Refining an antibody Fv against a Teredinibacter turnerae lipoprotein

The target is a putative lipoprotein from Teredinibacter turnerae, possibly a single domain of it: MHKRTLLVIALVFTVITGCSRHSELHEAMETMGDSFKAMRNETDKAKLQEELAAFKGALDIAIQQKIMPEDQSVFDEGMKKTQEALAQLEAAVASGNDAAIAEALKKVGGFRKEFHEKLGVK

The starting binder is an antibody Fv with a heavy chain (HC) and a light chain (LC): VH: QVQLQQSGPELVRPGVSVKISCKGSGHTFTSSPMHWVRQSHVKSLEWIGVIRPGNGKTNYNQRFKGKATMTVDKSSSTAYLELARLTSEDSAIYYCSRDGIFGPSGLDYWGQGTTLTVSS VL: DIMLTQSPLSLPVSLGDQASISCRSSQGLLDSSGINWLEWYLQKPGQSPKLLIYKASNRLSGVPDRFSGSGSGTDFILKISRVEAEDLGVYYCFQVLQTPYTFGGGTKLEIK

Folding the sequences together gives this model.
């Protein structure tokens, strides 16, 4: 069991290192994107909570990171708005109300789109 | 796998304009700001400016305002640098470079350079 | 504009030597978050510059660990613990604290 888990971790790390240059921020942003996509298509509450926890953990890492000073204020505002929307999503998931979850996911996605547009990247 | 392929060398007379291209591949073109840098014997490396391909916004080094115009064509994943009213002082190698924005800060991938020679 | 002054202009070395290259900034590059916005680039003969170090001390993935960046504020150093033939070329520091972004004049690392 342990040996197979360690092999999978090593393989994933090797593929990532070989394909592109990475930073802690880049990996956090990628995890948030993957977790968001997974939550949009998920109806099981336990799986939603797992993806939400992954998103939250990645967001906590991203908030601590610094990008070039020219872009920092837009990035910080985007991270703050995402954090506030995430709190609303956490409450919606806890309530189990699918309509509230869908609405909160739209807010999270909307703020992600907004700050990427302000940075001039997609 | 990220590659920035620039247009070939230019030999031109003073007073004309030139347009240098930089085609990106191996990454999402609109996810990374594009910088332009020139290199001459006299001034070495000089930052010209940055263009954000997602919305076309630019920030120019003041010394190149009126000389340089940066544009992008998202459909062809190509950035352009136009240089106007050329003089011999504009003879240099011109580079495009990608900004990793959410990756490592810095110009992590560079084009091969386009040599511009302005001769009388 | 922030001016970067590199020294020495030329640094002759033997393979296996340690090398140190200095970059001095006309104003501090440390921001309010404690980050120094200085980068190091290597340009090998006939090639474009390549990023080695960002935020003064962080090696880009794939850069050998014999390269290390240090310093804060106005004074920065790039060290190469054991120079190899592939390390030869011109080293540039580059500040990205504020526009216009500016390069140092370069330091040529060459074999003697």
């Amino acid at each position: 069991m342990h040996k197979r888990t360690l092999l999978v971790i090593a393989l994933v790390f090797t593929v990532i290192t070989g394909c592109s240059r990475h930073s802690e921020l880049h990996e956090a942003m990628e995890t948030m994107g993957d977790s968001f996509k997974a939550m949009r298509n998920e109806t099981d509450k336990a799986k939603l909570q797992e993806e939400l926890a992954a998103f939250k953990g990645a967001l906590d890492i991203a908030i601590q990171q610094k990008i070039m000073p020219e872009d920092q204020s837009v990035f910080d505002e985007g991270m703050k708005k995402t954090q506030e929307a995430l709190a609303q999503l956490e409450a919606a998931v806890a309530s189990g109300n699918d309509a509230a979850i869908a609405e909160a996911l739209k807010k999270v996605g909307g703020f992600r789109k907004e700050f990427h547009e302000k940075l001039g990247v997609k | 796998q990220v590659q920035l392929q620039q247009s070939g060398p230019e030999l031109v007379r003073p007073g004309v304009s030139v347009k240098i291209s930089c085609k990106g591949s191996g990454h999402t073109f609109t996810s990374s700001p594009m910088h332009w840098v020139r290199q001459s014997h006299v001034k070495s490396l000089e930052w010209i400016g940055v263009i954000r391909p997602g919305n076309g916004k630019t920030n120019y080094n003041q010394r190149f305002k009126g000389k340089a115009t940066m544009t992008v064509d998202k459909s062809s994943s190509t950035a352009y640098l136009e240089l106007a009213r050329l003089t011999s002082e504009d003879s240099a190698i011109y580079y495009c470079s990608r900004d990793g924005i959410f990756g490592p800060s810095g110009l992590d991938y560079w084009g091969q350079g386009t040599t511009l020679t302005v001769s009388s | 504009d922030i001016m970067l002054t590199q020294s020495p202009l030329s640094l002759p070395v033997s393979l296996g030597d340690q090398a140190s290259i200095s970059c001095r900034s006309s104003q501090g590059l440390l921001d309010s978050s404690g980050i120094n916005w200085l980068e190091w680039y290597l340009q090998k003969p006939g090639q474009s510059p390549k990023l080695l170090i960002y935020k003064a001390s962080n090696r880009l993935s794939g850069v050998p660990d014999r390269f290390s960046g240090s310093g804060s504020g106005t004074d920065f150093i790039l060290k190469i613990s054991r120079v190899e033939a592939e390390d030869l070329g011109v080293y540039y520091c580059f500040q990205v604290l504020q526009t216009p972004y500016t390069f140092g004049g370069g330091t040529k690392l060459e074999i003697k």

Numbering runs sequentially along each chain and follows no antibody scheme. Binder residues carry the label HC or LC, and unlabelled residues belong to the target. None of these binders has been made or assayed; all structures and binding effects are predictions.

The site combines helices and loops. In the starting model, HC Phe102 of CDR-H3 nestles among the target's hydrophobic Leu25, Met29, Phe75, Phe115 and Leu119, while HC Ile101 rests on Leu119 and Val121. The light chain covers the stretch from Lys66 to Pro69. Just beyond it, the acidic Glu70 and Asp71 form salt bridges with HC Arg52 of CDR-H2. Each candidate is built on and compared with the working design, the best so far, which at first is the starting Fv.

The first candidate pairs LC W37R with LC L97G and is predicted to diminish binding. LC Trp37 in CDR-L1 spreads its ring across Lys66, Ile67, Met68 and Pro69, whereas LC Leu97 in CDR-L3 only grazes Pro69. Arginine may cover this surface poorly and puts a positive charge near Lys66. However, the candidate cannot be placed reliably on the target, and the two effects cannot be separated.

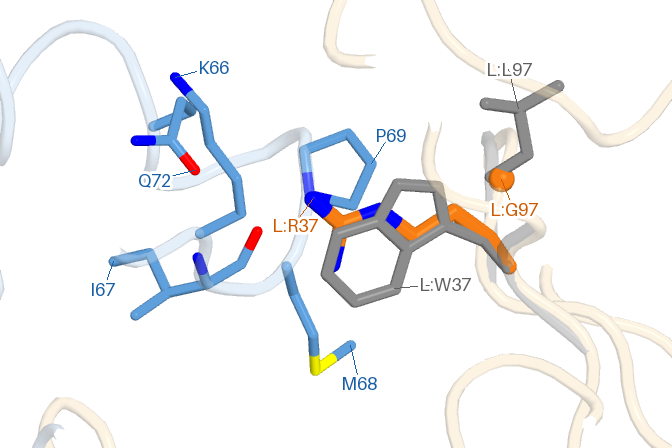
LC W37R and LC L97G overlaid on the earlier pose near target Lys66 to Pro69, with old side chains gray, new ones orange and target residues blue. Throughout, dashed lines are the polar contacts of just the one model drawn; the text goes by what most predictions agree on, which may be fewer bonds.

With HC S105N in CDR-H3, the predicted effect is neutral. The serine brushes Met68, and the asparagine extends similarly faint contact to Lys66 and Ile67. LC Ser33 gains a hydrogen bond to Lys66, with no evident net benefit. The replacement is not kept.

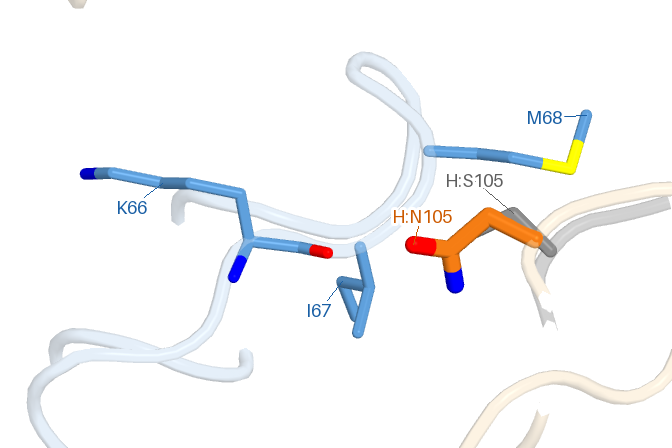
HC S105N beside target Lys66, Ile67 and Met68.

Combining HC S105L with LC Y101F has a negative predicted effect. LC Tyr101 in CDR-L3 lies against Met68 and hydrogen-bonds to Glu70, and phenylalanine lacks the hydroxyl for such a bond. Leucine meanwhile adds bulk where HC Ser105 just reaches Met68. Either could be responsible, and the modelled complex is too uncertain to say which.

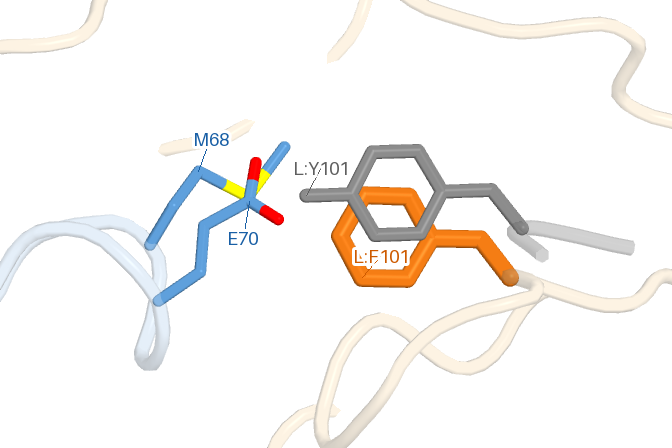
LC Y101F with target Met68 and Glu70.

HC S31R, in CDR-H1, is predicted to diminish binding. The serine sits at the rim, scarcely meeting Val121 and Lys122. A long cationic side chain near Lys122 might be repelled or crowded, although there is no dependable pose to confirm this.

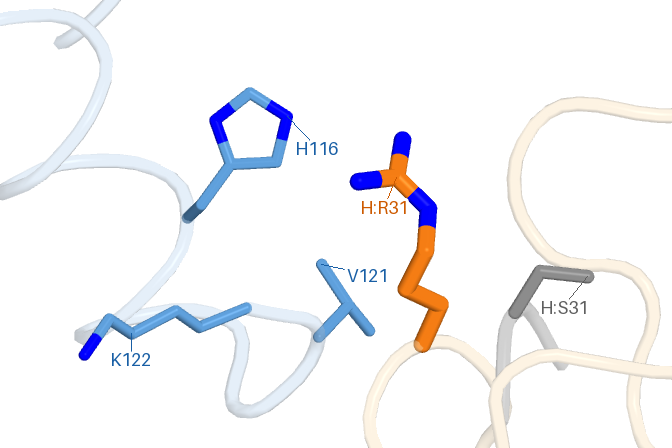
HC S31R near target His116, Val121 and Lys122.

The next candidate joins HC S105N to LC I35F, and the predicted effect is negative. Since HC S105N alone is neutral, suspicion falls on LC I35F, by itself or in combination. LC Ile35 in CDR-L1 leans on Lys66, where a rigid aromatic ring may fit less well. The new contacts cannot be established.

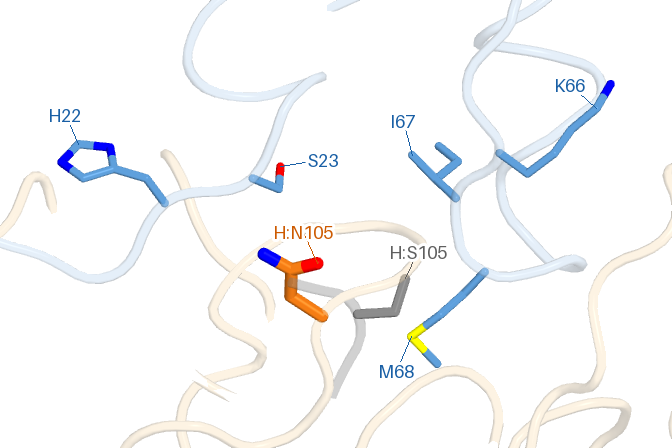
HC S105N overlaid on the earlier pose, with target His22, Ser23 and Lys66 to Met68.

Together, HC N55R and LC L97F are predicted to diminish binding. HC Asn55 in CDR-H2 hydrogen-bonds to the backbone of Glu117 and sits against Gly120, a close approach that plausibly suits a short polar residue. Phenylalanine also enlarges LC Leu97 near Pro69. With no trustworthy model of the complex, the cause remains open.

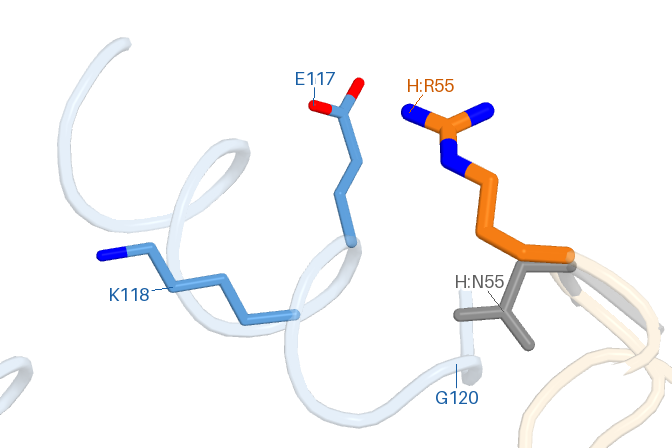
HC N55R overlaid on the earlier pose, with target Glu117, Lys118 and Gly120.

For HC R52Y with LC S33E, the predicted effect is negative. Besides pairing with Glu70 and Asp71, HC Arg52 hydrogen-bonds to the backbone of Leu119 and contacts Gly120. Tyrosine cannot form the salt bridges, which may outweigh any attraction between the new LC Glu33 and Lys66, the residue LC Ser33 rests against. The candidate's position on the target is unresolved, and the starting Fv remains the working design.

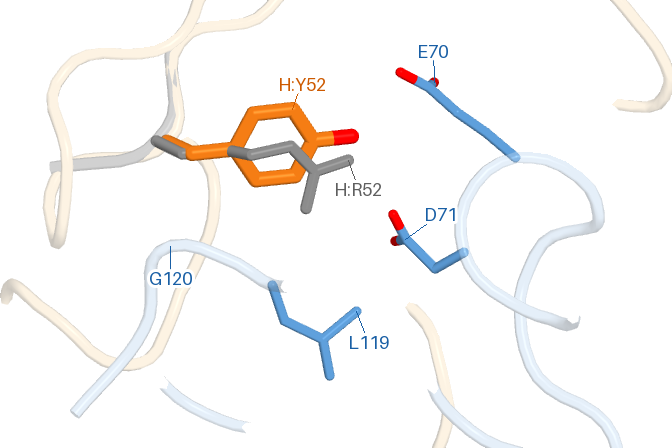
HC R52Y overlaid on the earlier pose, with target Glu70, Asp71, Leu119 and Gly120.

HC P33K, in CDR-H1, is predicted to boost binding. The proline rests on Val121, whereas the lysine reaches Glu70 and Asp71 and forms salt bridges with them. The acidic pair apparently has room for another positive partner alongside HC Arg52. That gain seems to outweigh the loss of the proline's contact and of packing between HC Ile101 and Leu119. HC Lys33 enters the working design.

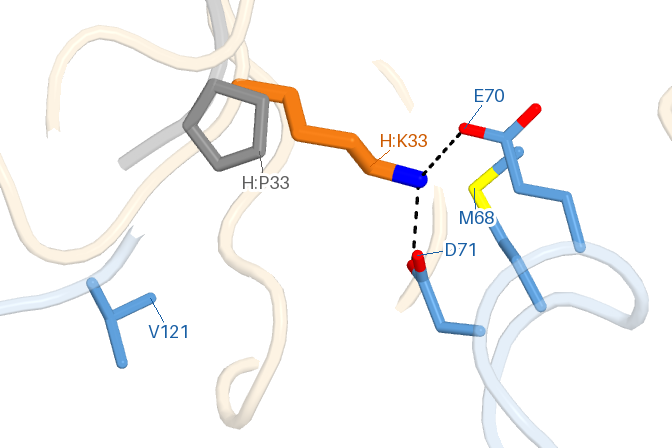
HC P33K with target Met68, Glu70, Asp71 and Val121.

Adding HC D99S and LC V96I has a positive predicted effect. HC position 99 in CDR-H3 only skims Met68 before and after, while LC Ile96 in CDR-L3 presses against Met68 as the valine does. The larger isoleucine may fill the space better, and removing an aspartate may help near an acidic part of the target, but neither replacement is tried alone. Elsewhere, HC Ile101 regains Leu119, HC Pro104 leaves Arg21, and backbone hydrogen bonds from HC Gly54 to Gly120 and from HC Phe102 to His26 disappear. These mixed changes do not clearly explain the gain. Both replacements are carried forward.

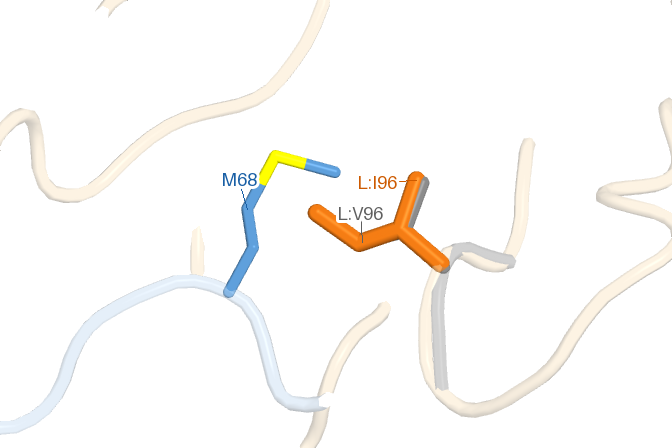
LC V96I beside target Met68, with the previous binder overlaid on the new pose.

HC P104G is predicted to leave binding about the same. In the working design this CDR-H3 proline has no consistent partner, and glycine makes only passing contact with Lys66. The pose shifts, and the backbone bond between HC Gly54 and Gly120 returns. The proline ring seems to matter little here, and the working design is unchanged.

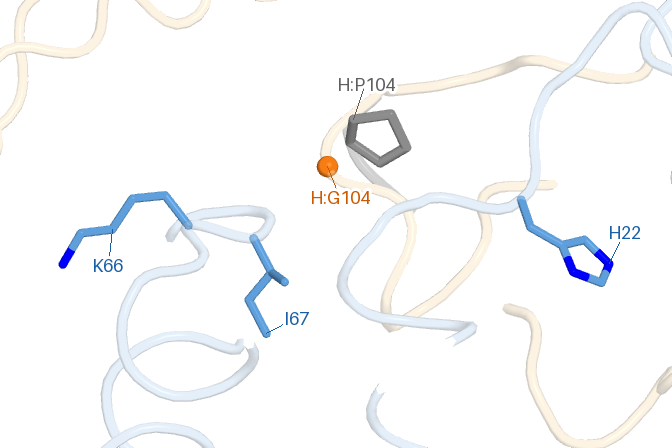
HC P104G near target His22, Lys66 and Ile67.

A candidate carrying HC I101L and LC L97V is predicted to diminish binding. HC Leu101 keeps Val121 but trades Leu119 for Asp71, and HC Phe102 loses a contact with Val121. LC position 97 stays marginal to Pro69. Moving a nonpolar side chain from a leucine to a carboxylate is a plausible cost, though the light-chain replacement may contribute.

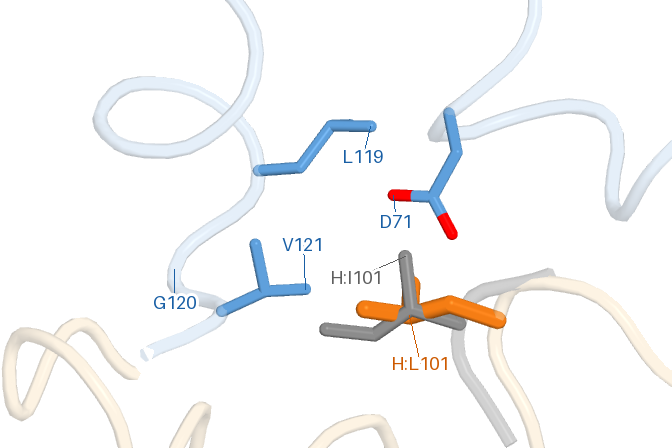
HC I101L with target Asp71, Leu119, Gly120 and Val121.

When HC G100E accompanies HC F102Y, the predicted effect is positive. HC Tyr102 retains the packing against Leu25, Met29, Phe75, Leu119 and Val121, along with its backbone hydrogen bond to Ser23. It exchanges contact with Phe115 for packing and a hydrogen bond with His116, and the backbone bond to His26 is restored. Tyrosine thus seems to suit a hydrophobic pocket that also offers a polar partner. HC Glu100 lightly touches His22, Ser23 and His26, where glycine has no stable contact, and may share in the gain. Both join the working design.

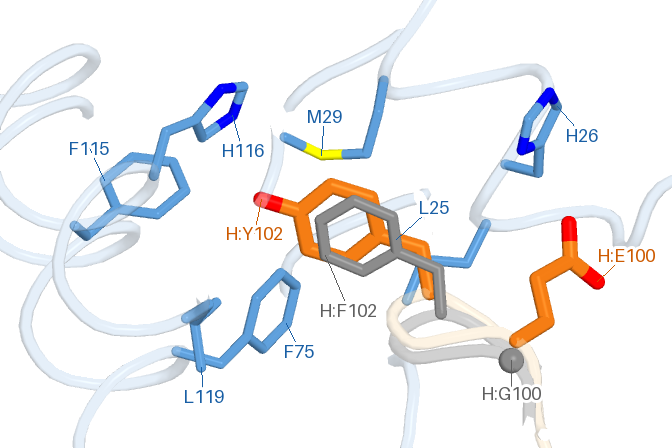
HC F102Y and HC G100E with target Leu25, His26, Met29, Phe75, Phe115, His116 and Leu119.

HC G54Q with HC I101F is predicted to diminish binding. Both new side chains touch more of the target: HC Gln54 lies along Gly120, Val121 and Lys122, a stretch the glycine hardly reaches, and HC Phe101 adds Asp71 to Leu119 and Val121. Yet HC Thr30 stops packing against Lys122, and HC Asn55 loses its hold on Glu117 and Gly120. The added bulk probably displaces well-placed neighbours, so a residue's own new contacts can be a poor guide.

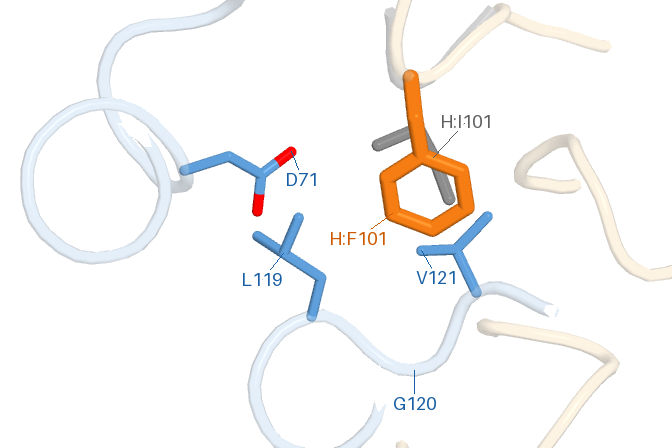
HC I101F with target Asp71, Leu119, Gly120 and Val121.

The pairing of HC E100S and LC W37Y gives a negative predicted effect. Serine gives up the glutamate's light contacts with His22, Ser23 and His26. LC Tyr37 keeps Pro69 and gains a hydrogen bond to the backbone of Ile67, but loses the tryptophan's packing from Lys66 to Met68. Broad coverage may be worth more than the new bond, although either replacement could account for the result.

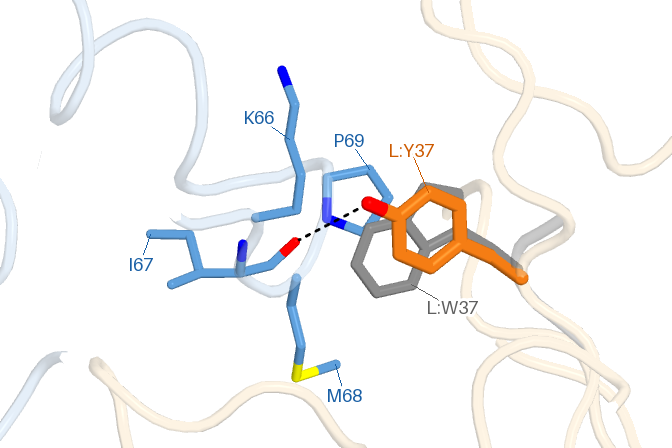
LC W37Y beside target Lys66, Ile67, Met68 and Pro69.

HC R52I and LC L97S together are predicted to diminish binding sharply. HC Ile52 merely rests on Gly120, without the arginine's salt bridges to Glu70 and Asp71 or its bond to the Leu119 backbone. LC Ser97, like the leucine, hardly meets Pro69. Contacts around Met68 also rearrange, as HC Lys33 and HC Ser105 engage it and LC Trp37 lets go. Loss of the arginine is the likelier cause, which suggests that HC Lys33 cannot stand in for it.

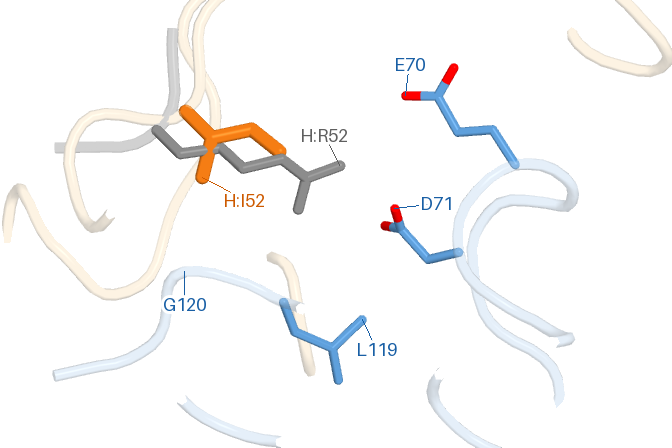
HC R52I with target Glu70, Asp71, Leu119 and Gly120.

For LC I96Q alone, the predicted effect is strongly negative. Glutamine still lies against Met68, and HC Ser105 now does too, but LC Trp37 loses Lys66 and LC Tyr101 loses its hydrogen bond to Glu70. A polar amide is probably a poor partner for the methionine side chain, and the mismatch appears to unsettle nearby light-chain contacts. LC Ile96 stays.

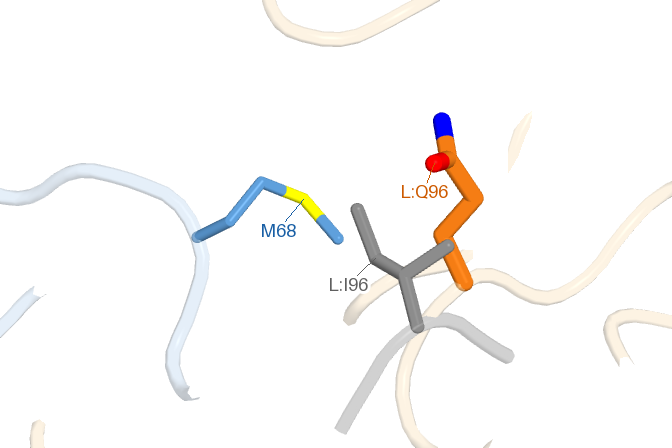
LC I96Q beside target Met68.

The best design overall carries HC P33K, HC D99S, HC G100E, HC F102Y and LC V96I. It is predicted to bind far better than the starting Fv, and its interface is modelled with confidence. Its sequence is: VH: QVQLQQSGPELVRPGVSVKISCKGSGHTFTSSKMHWVRQSHVKSLEWIGVIRPGNGKTNYNQRFKGKATMTVDKSSSTAYLELARLTSEDSAIYYCSRSEIYGPSGLDYWGQGTTLTVSS VL: DIMLTQSPLSLPVSLGDQASISCRSSQGLLDSSGINWLEWYLQKPGQSPKLLIYKASNRLSGVPDRFSGSGSGTDFILKISRVEAEDLGVYYCFQILQTPYTFGGGTKLEIK

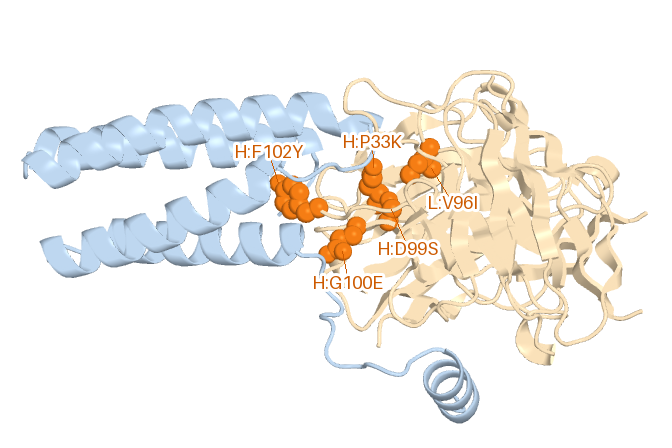
The whole final complex, with the target pale blue, the binder pale orange and side chains that differ from the start as orange spheres.

Against this target, the predictions favor positive side chains facing Glu70 and Asp71, supplied by HC Lys33 and HC Arg52. They favor an aromatic ring in the pocket around Leu25, Met29, Phe75 and Leu119, where HC Tyr102 also bonds to His116, though its benefit is seen only together with HC Glu100. Along Lys66 to Pro69 they favor nonpolar coverage from LC Ile96, LC Ile35 and the broad ring of LC Trp37, with LC Tyr101 linking Met68 and Glu70. Near Glu117 to Lys122, the preferred set is compact: HC Gly54, the short polar HC Thr30 and HC Asn55, and the branched HC Ile101.

The clearest things to avoid, because each is predicted to diminish binding on its own, are a polar amide at LC position 96 and arginine at HC position 31. Paired replacements argue less directly against removing HC Arg52, LC Trp37 or the hydroxyl of LC Tyr101, reshaping HC Ile101, and adding bulk at HC positions 54 and 55 or LC position 35. At the periphery, HC P104G and HC S105N make little predicted difference.